Designing an antibody against a Pseudomonas Ada metal-binding domain

How does an antibody grip a surface where charged side chains sit beside exposed leucines and small, polar residues? Covering the greasy parts is rewarding, but any charge buried along the way needs a partner. That is the problem posed by this Ada metal-binding domain-containing protein from Pseudomonas.

Target sequence: MNIQTALLPPHAEMVRAMLERDTAYEGVFFTAVKTTGIFCRPSCTARKPKPENVEFFAHADDCLSAGYRACLRCKPLDAAAIAPDWVQR

Starting antibody Fv: VH: QVQLVESGGNVVQPGRSLRLSCTASGFTVESSNMHWVRQAPDKGLEWVAIIRYNSGPQFYADSVKGRFTISRDNSKDTLYLQMNSLRAEDTAVYYCAKVDYGLRSNGGLDVWGQGTTVTVSS VL: DIQMTQSPSTLSASVGDRVTITCRASQSISSYLAWYQQKPGKAPKLLIYKASNLQSGVPSRFSGSGSGTEFTLTISGLQPDDFATYYCQQYYWRRTFGQGTKVEIK

Computed backbone of the complex, before any changes:
């Protein structure tokens, strides 16, 4: 076990969360798809990969360091949407 | 002490094959993201390939894809680059390097070897 | 691939000068940019990661800034040891390098 895996939920839990698009896991882990070289949020609406083709990371920066590219659909590097102050009052 | 040492550079004819080695000390290859980077004479740096710290996928620059294979032997803490169908434009100093990797990776190539020279000429 | 363009290609400066090197990406790379220093006959040395974070052991006269497509490396109070070639590198996708900026003594 390396330092990365020590920060992650159990593997089976992450597989379930990925397959169910469980938004409770936003920011908890990122799903890197070995076959495409793309990493996603757990909630990504794209077609779900087979679990054997996935690895998980605690931080998006680690996905990039491992050579994965951010998904253009779910944009896992973007912060949550924040309305401009002048709109929100 | 963390160190990387490349070997296997040579002068070869186009179309031939060559295998480079990179031996690590002070850390394990298995626990690191390992890269090859090359620098042609009088040119800048070009990233070549990455192999992940686990059984994750390898990724390649388009210029070498299909011709080069990155691999490792964890029992020897050694990284390899198998270079097939060599071309004149593959002439370069080849460096192995690693990403500093901890709880939150910085993404930079923080340890480099000294380089090994490959010359492809007819 | 993401193209990285540095300017200037060559810069003449004196000890004590403040120098600035710029790097432009062909598309947004967020903050996933590193800076390296290379001296002749030697491997590159990491200076800055994630645009603005100083690598351990690098003098504080080096600093980086920028995000998106425009980035700068600044050397405040240039020292004799700083005459070298500097490269930016994006690691948002496929790790491409800029063409380099040579800093020469004036």
């Amino acid at each position: 076990m390396n330092i990365q895996t020590a920060l992650l939920p159990p593997h089976a839990e992450m597989v379930r969360a990925m397959l169910e698009r469980d938004t409770a896991y936003e920011g908890v882990f990122f799903t890197a798809v070995k076959t495409t070289g793309i990493f996603c949020r757990p909630s990504c609406t794209a077609r779900k990969p087979k679990p054997e083709n996935v690895e998980f990371f605690a931080h998006a920066d680690d996905c990039l360091s491992a050579g994965y590219r951010a998904c253009l659909r779910c944009k896992p590097l973007d912060a949550a949407a924040i309305a401009p102050d002048w709109v929100q009052r | 002490q963390v160190q990387l040492v490349e070997s296997g550079g040579n002068v070869v004819q186009p179309g031939r094959s060559l295998r480079l080695s990179c031996t690590a000390s002070g850390f394990t290859v298995e626990s690191s993201n390992m890269h090859w980077v090359r620098q042609a004479p009088d040119k800048g740096l070009e990233w070549v390939a990455i192999i992940r710290y686990n059984s994750g996928p390898q990724f390649y620059a388009d210029s070498v894809k299909g011709r080069f294979t990155i691999s490792r032997d964890n029992s020897k803490d050694t990284l390899y680059l198998q270079m097939n169908s060599l071309r004149a434009e593959d002439t370069a100093v080849y460096y192995c390097a690693k990403v500093d990797y901890g709880l939150r990776s910085n993404g930079g190539l923080d340890v480099w070897g000294q380089g090994t020279t490959v010359t492809v000429s007819s | 691939d993401i193209q990285m363009t540095q300017s200037p290609s060559t810069l003449s400066a004196s000890v004590g000068d403040r120098v600035t090197i710029t790097c432009r990406a062909s598309q947004s790379i967020s903050s996933y940019l590193a800076w390296y220093q290379q001296k002749p006959g030697k491997a590159p040395k990491l200076l800055i990661y994630k645009a603005s974070n100083l690598q351990s052991g690098v003098p504080s006269r080096f600093s980086g800034s920028g995000s998106g497509t425009e980035f700068t490396l600044t050397i405040s109070g240039l020292q004799p040891d700083d005459f070298a070639t500097y490269y930016c590198q994006q690691y948002y996708w496929r790790r491409t390098f800029g063409q380099g900026t040579k800093v020469e003594i004036k």

All structures and outcomes here are computed predictions, with nothing measured. HC and LC mark the antibody's heavy and light chains, each numbered sequentially; residues without those labels belong to the target. Every round makes its swaps on the parent, the best design so far.

We begin with HC p.Gly107Leu / LC p.Trp93Ser. The HC glycine only grazes Ser65, while the LC tryptophan rests on Arg69. What happens when one position grows and the other shrinks?

Result: Predicted binding is stronger, and this becomes the parent. HC Leu107 packs against Asp61, Leu64 and Ser65, while LC Ser93 hardly reaches Arg69. The pose shifts, giving up contacts with Gln4 and Leu7. Covering the helix around Leu64 plausibly helps, though either swap could be responsible.

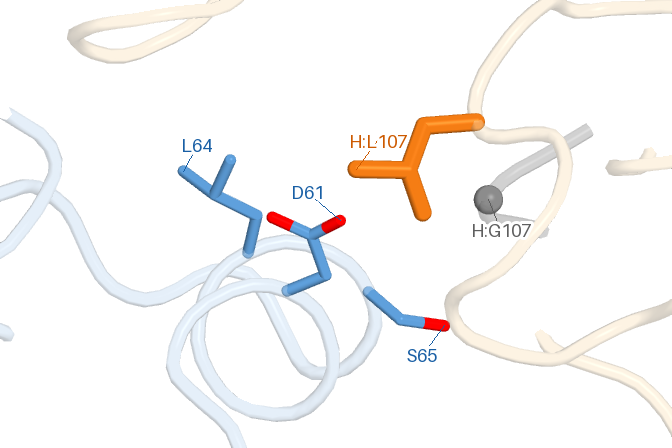
HC p.Gly107Leu beside Asp61, Leu64 and Ser65, with the old side chain gray, the new one orange and target residues blue. Only one of the repeated predictions is pictured each time, with dashes for its possible hydrogen bonds; some don't hold up in repeat predictions, and the text doesn't count them.

HC Tyr53 hydrogen-bonds to Asn2, and HC Gln58 has no lasting contact. How will HC p.Tyr53Phe / p.Gln58Lys fare?

Result: The pair is predicted to be beneficial and is carried forward. Neither new residue holds a steady contact, so the interface offers no explanation.

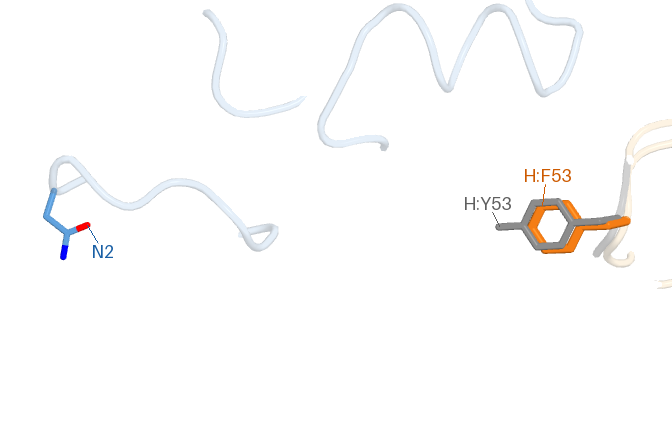
HC p.Tyr53Phe with Asn2.

Next comes HC p.Phe59Leu / LC p.Tyr32Arg. The phenylalanine lies on Gly37, Gly67 and Tyr68; the tyrosine bonds to Asp61 and packs against Leu64 and Leu77. Can leucine and arginine do those jobs?

Result: The variant ranks far worse, with no reliable pose. Flat rings may suit both the glycine-rich patch and the two leucines, but we cannot tell which loss matters more.

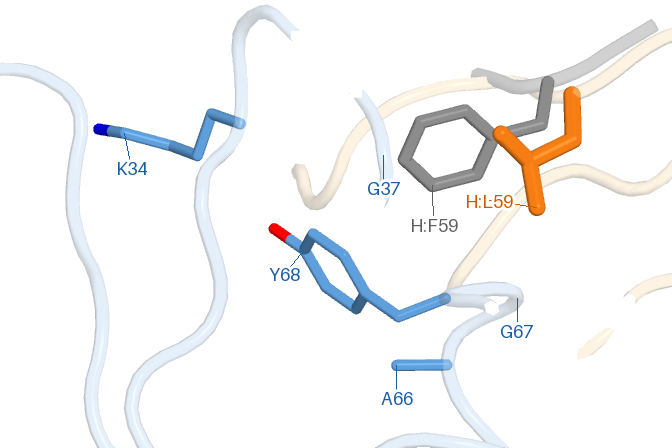
HC p.Phe59Leu overlaid on the parent's pose, with Lys34, Gly37, Ala66, Gly67 and Tyr68.

HC Asn33 hydrogen-bonds to both the backbone and side chain of Ser65, and HC Ile50 touches Gly67. What if polar and greasy trade places, in HC p.Asn33Val / p.Ile50Gln?

Result: Predicted binding is much weaker. HC Val33 packs on Ala66, and HC Gln50 only brushes Ala66 and Gly67. Valine's side chain cannot hydrogen-bond, so leaving Ser65 without its partner is a likely cost.

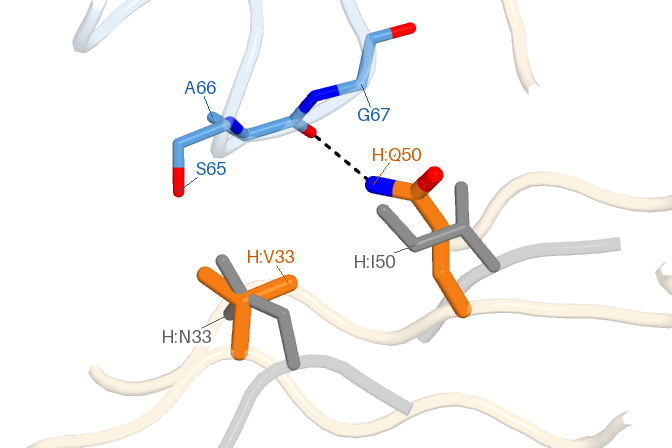
HC p.Asn33Val / p.Ile50Gln with Ser65, Ala66 and Gly67.

Now consider HC p.Arg52Tyr / p.Pro57Gln. The arginine forms a salt bridge with Glu55 and touches Ala66, while the proline leans on Lys34. Do neutral polar residues serve here?

Result: This is expected to be a weaker binder. HC Tyr52 packs against Glu55, Phe57 and Ala66, and HC Gln57 bonds to the Lys34 backbone. These gains apparently fail to repay the lost salt bridge, and LC Tyr92 also lets go of Ala70 and Asp78.

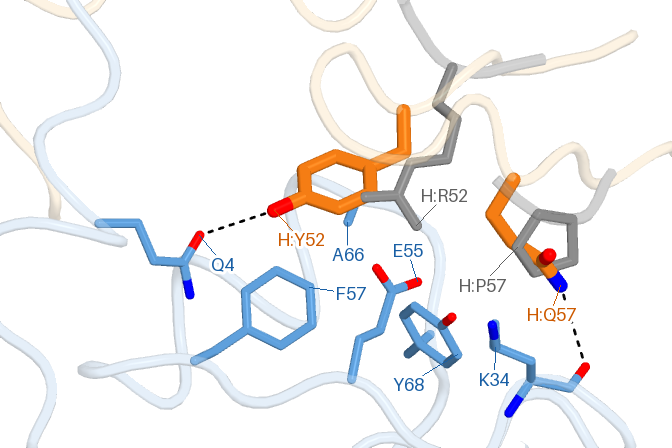
HC p.Arg52Tyr / p.Pro57Gln with Lys34, Glu55, Phe57 and Ala66.

HC Arg104 lies against His59 and Asp61 and pairs with Asp62, whereas LC Ser93 skims Arg69. What do you expect from HC p.Arg104Ile / LC p.Ser93Tyr?

Result: The combination ranks worse. LC Tyr93 bonds to Arg69 and packs on Leu72, but HC Ile104 makes no stable contact. Removing a positive charge beside two aspartates probably outweighs what the ring adds.

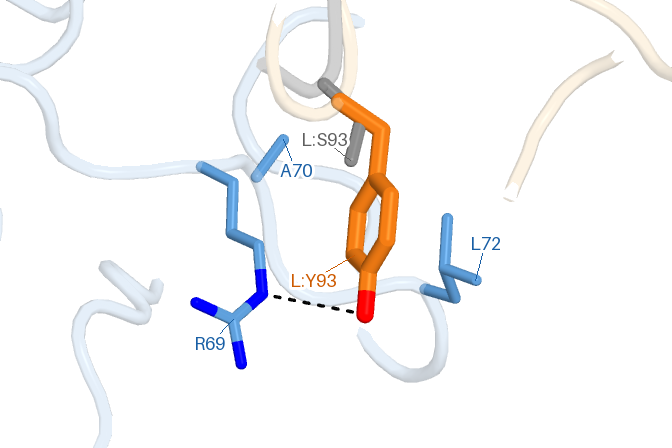
LC p.Ser93Tyr with Arg69, Ala70 and Leu72.

Take HC p.Leu107Tyr / LC p.Ser30Gly. The leucine sits on Leu64 and Ser65, and the serine just reaches Leu77 and Asp78. How does the helix receive a larger neighbor?

Result: The swaps are predicted to be strongly deleterious. Neither new residue keeps a steady contact. Since glycine at HC 107 also made little contact, leucine may be the size that fits, though the LC swap could share the blame.

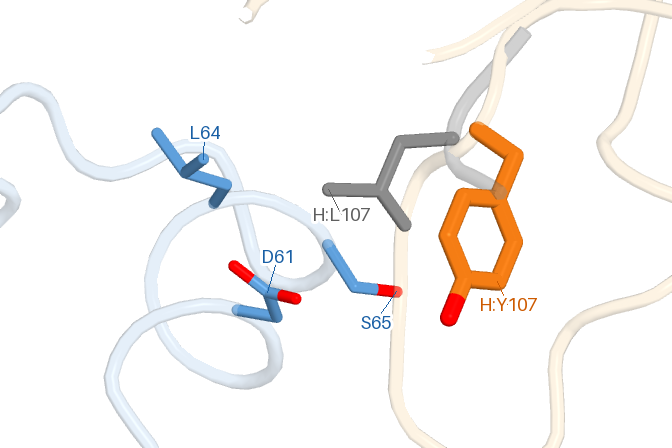
HC p.Leu107Tyr with Asp61, Leu64 and Ser65.

With HC Arg52 paired to Glu55 and HC Tyr101 grazing Ser65, what does HC p.Arg52His / p.Tyr101Phe do?

Result: Predicted binding is weaker. HC His52 packs on Phe57 and Ala66 without the salt bridge, HC Phe101 has no steady contact, and LC Tyr92 again loses Ala70 and Asp78. Histidine is short and mostly uncharged, so both replacements at HC 52 suggest that Glu55 prefers a long cation.

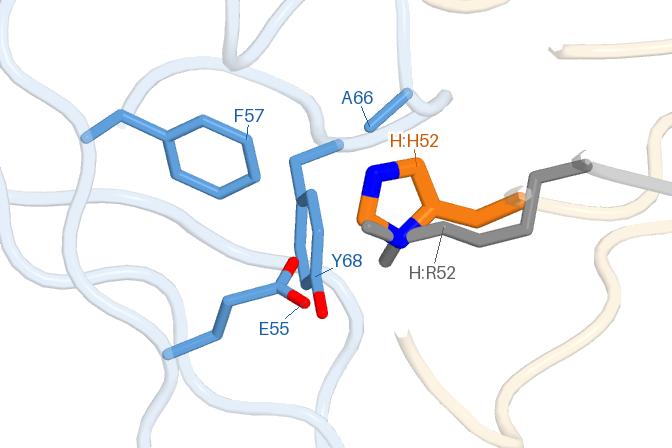
HC p.Arg52His with Glu55, Phe57, Ala66 and Tyr68.

HC Pro57 touches Lys34, and LC Arg94 lies against Arg69, a like charge. Where does HC p.Pro57Leu / LC p.Arg94Gly take us?

Result: The pair is predicted to be advantageous and gives us a new parent. HC Leu57 reaches Tyr68 as well as Lys34, and LC Gly94 scarcely meets Arg69. HC Phe59 adds Thr36, while LC Ile2 and LC Gln27 settle onto Leu72. Relieved repulsion and wider packing may both contribute.

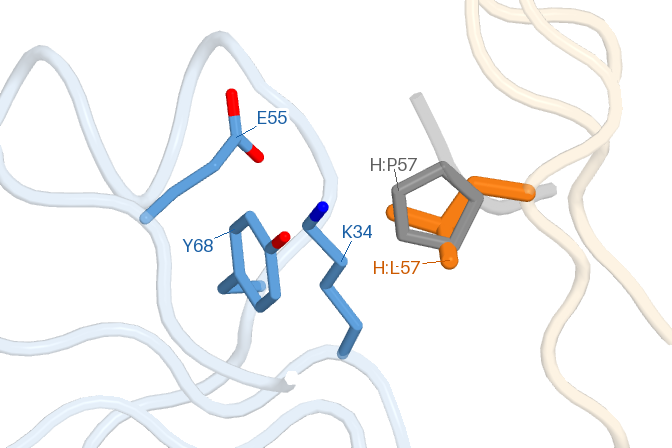
HC p.Pro57Leu with Lys34, Glu55 and Tyr68.

LC Tyr92 now spans Ala70, Leu72, Lys75, Leu77 and Asp78, bonding to Asp78 and, backbone to backbone, to Ala70. HC Phe53 brushes Ser65 and Ala66. What follows from HC p.Phe53Pro / LC p.Tyr92Phe?

Result: This ranks much worse, and no dependable pose emerges. Phenylalanine lacks the hydroxyl that could bond to Asp78, but proline may equally have distorted the HC loop.

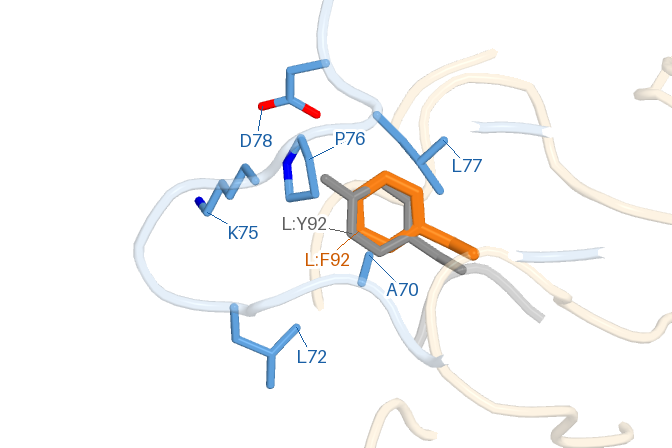
LC p.Tyr92Phe with Ala70, Leu72, Lys75, Pro76, Leu77 and Asp78.

LC Ser30 sits at the fringe of Leu77 and Asp78, which LC Tyr92 covers. Can the ring move from one position to the other, as in LC p.Ser30Phe / p.Tyr92Leu?

Result: We get a design expected to bind more weakly. LC Phe30 packs on Leu77 and Asp78. LC Leu92 keeps Ala70 and Leu77 but loses Leu72, Lys75 and the Asp78 bond, suggesting that tyrosine's reach and polar tip both count.

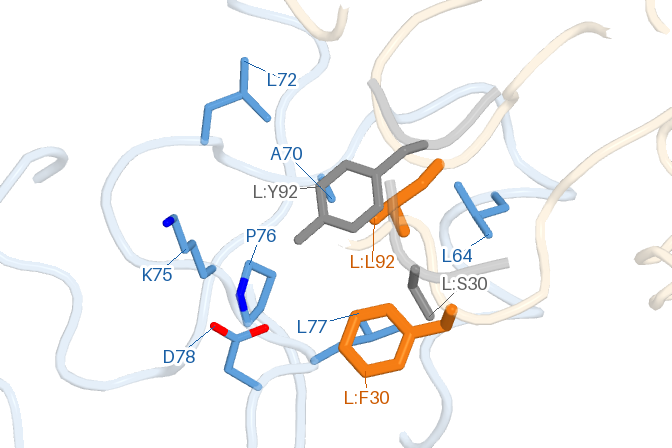
LC p.Ser30Phe / p.Tyr92Leu with Ala70, Leu72, Lys75, Leu77 and Asp78.

What about HC p.Phe53Tyr / p.Asp110Asn? The phenylalanine only skims Ser65 and Ala66, and the aspartate has no regular target partner.

Result: The change is predicted to be neutral, so the parent stays. HC Tyr53 skims the same residues, and HC Asn110 stays clear. Two contacts with Tyr68 fade without evident cost. The hydroxyl at HC 53 seems unimportant in this parent.

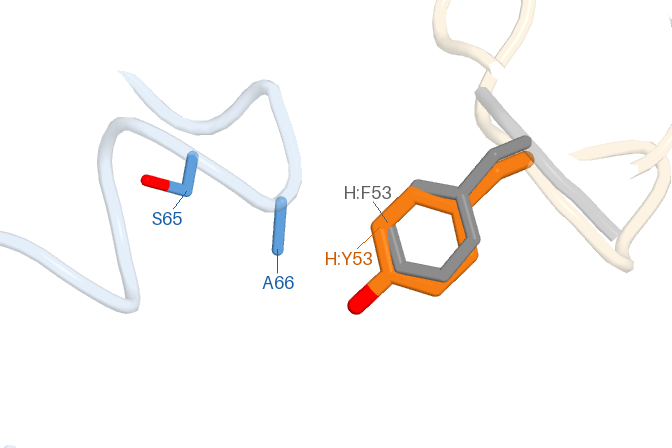
HC p.Phe53Tyr with Ser65 and Ala66.

Neither HC Val29 nor HC Asp110 steadily touches the target. Does HC p.Val29Phe / p.Asp110Asn matter?

Result: The swaps are predicted to be tolerated, with no gain to keep. Both positions remain out of contact, which probably explains it, although HC Phe59 loses Thr36.

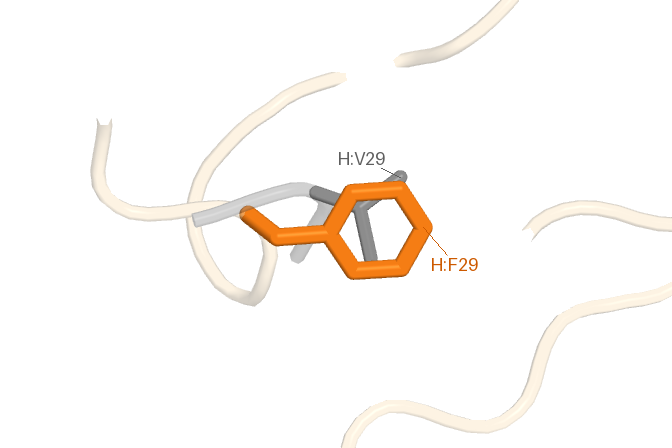
HC p.Val29Phe, with the parent overlaid on the variant's pose and no target residue close enough to draw.

HC Asn33 bonds to the Ser65 backbone, and LC Tyr92 covers the loop from Ala70 to Asp78. How does HC p.Asn33Asp / LC p.Tyr92His compare?

Result: The pair is predicted to be severely damaging, leaving no trustworthy pose. Aspartate cannot donate a hydrogen bond as asparagine does, and histidine is shorter than tyrosine. Either could explain it.

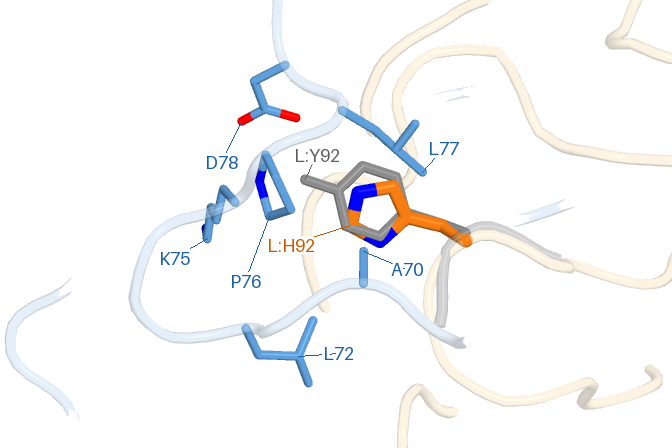
LC p.Tyr92His overlaid on the parent's pose, with Ala70, Leu72, Lys75, Leu77 and Asp78.

HC Val99, like HC Asp110, makes no lasting target contact. What is your guess for HC p.Val99Gly / p.Asp110Asn?

Result: It ranks about level with the parent, which we keep. Neither new residue engages the target, and the Thr36 contact again appears dispensable.

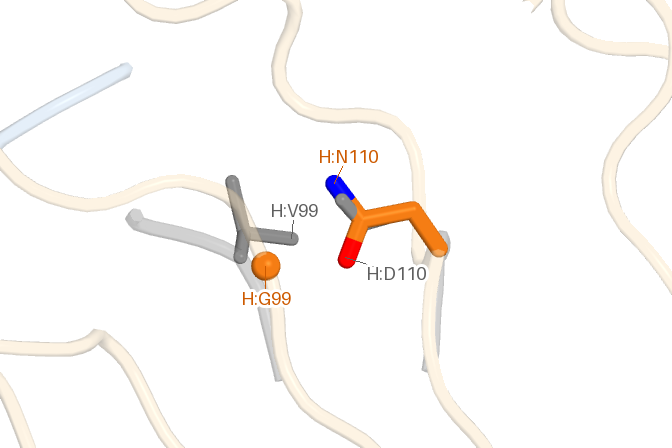
HC p.Val99Gly / p.Asp110Asn, with no target residue close enough to draw.

The best design is therefore the parent from round nine, carrying HC p.Tyr53Phe / p.Pro57Leu / p.Gln58Lys / p.Gly107Leu and LC p.Trp93Ser / p.Arg94Gly. Its predicted binding is far stronger than the start's, with a confidently modelled interface.

Final sequence: VH: QVQLVESGGNVVQPGRSLRLSCTASGFTVESSNMHWVRQAPDKGLEWVAIIRFNSGLKFYADSVKGRFTISRDNSKDTLYLQMNSLRAEDTAVYYCAKVDYGLRSNLGLDVWGQGTTVTVSS VL: DIQMTQSPSTLSASVGDRVTITCRASQSISSYLAWYQQKPGKAPKLLIYKASNLQSGVPSRFSGSGSGTEFTLTISGLQPDDFATYYCQQYYSGRTFGQGTKVEIK

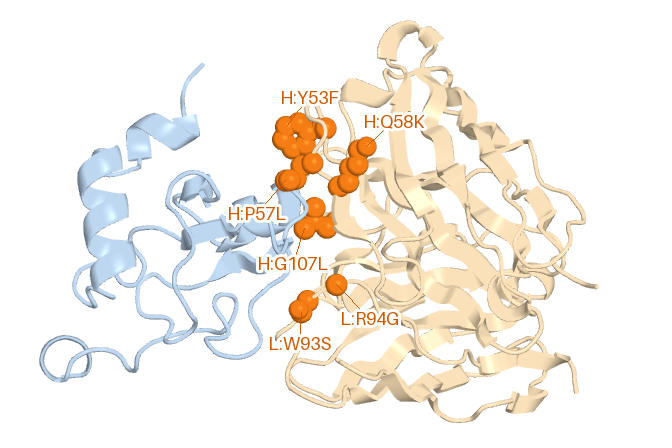
The final complex, with the target pale blue, the antibody pale orange and side chains changed from the start as orange spheres.

So what does this target want? Because swaps came in pairs, each preference is an inference. The predictions favor arginines at HC 52 and HC 104 for Glu55 and Asp62, and a hydrogen-bond donor, asparagine, at HC 33 for the Ser65 backbone. They favor leucines at HC 107 against Leu64 and at HC 57 against Lys34 and Tyr68, with a flat phenylalanine at HC 59. Tyrosines at LC 32 and LC 92 each cover leucines while bonding to an aspartate, and small residues suit LC 93 and LC 94. They disfavor a positive charge beside Arg69, a bulky ring at HC 107, and giving up either salt bridge or either of those tyrosines for extra packing.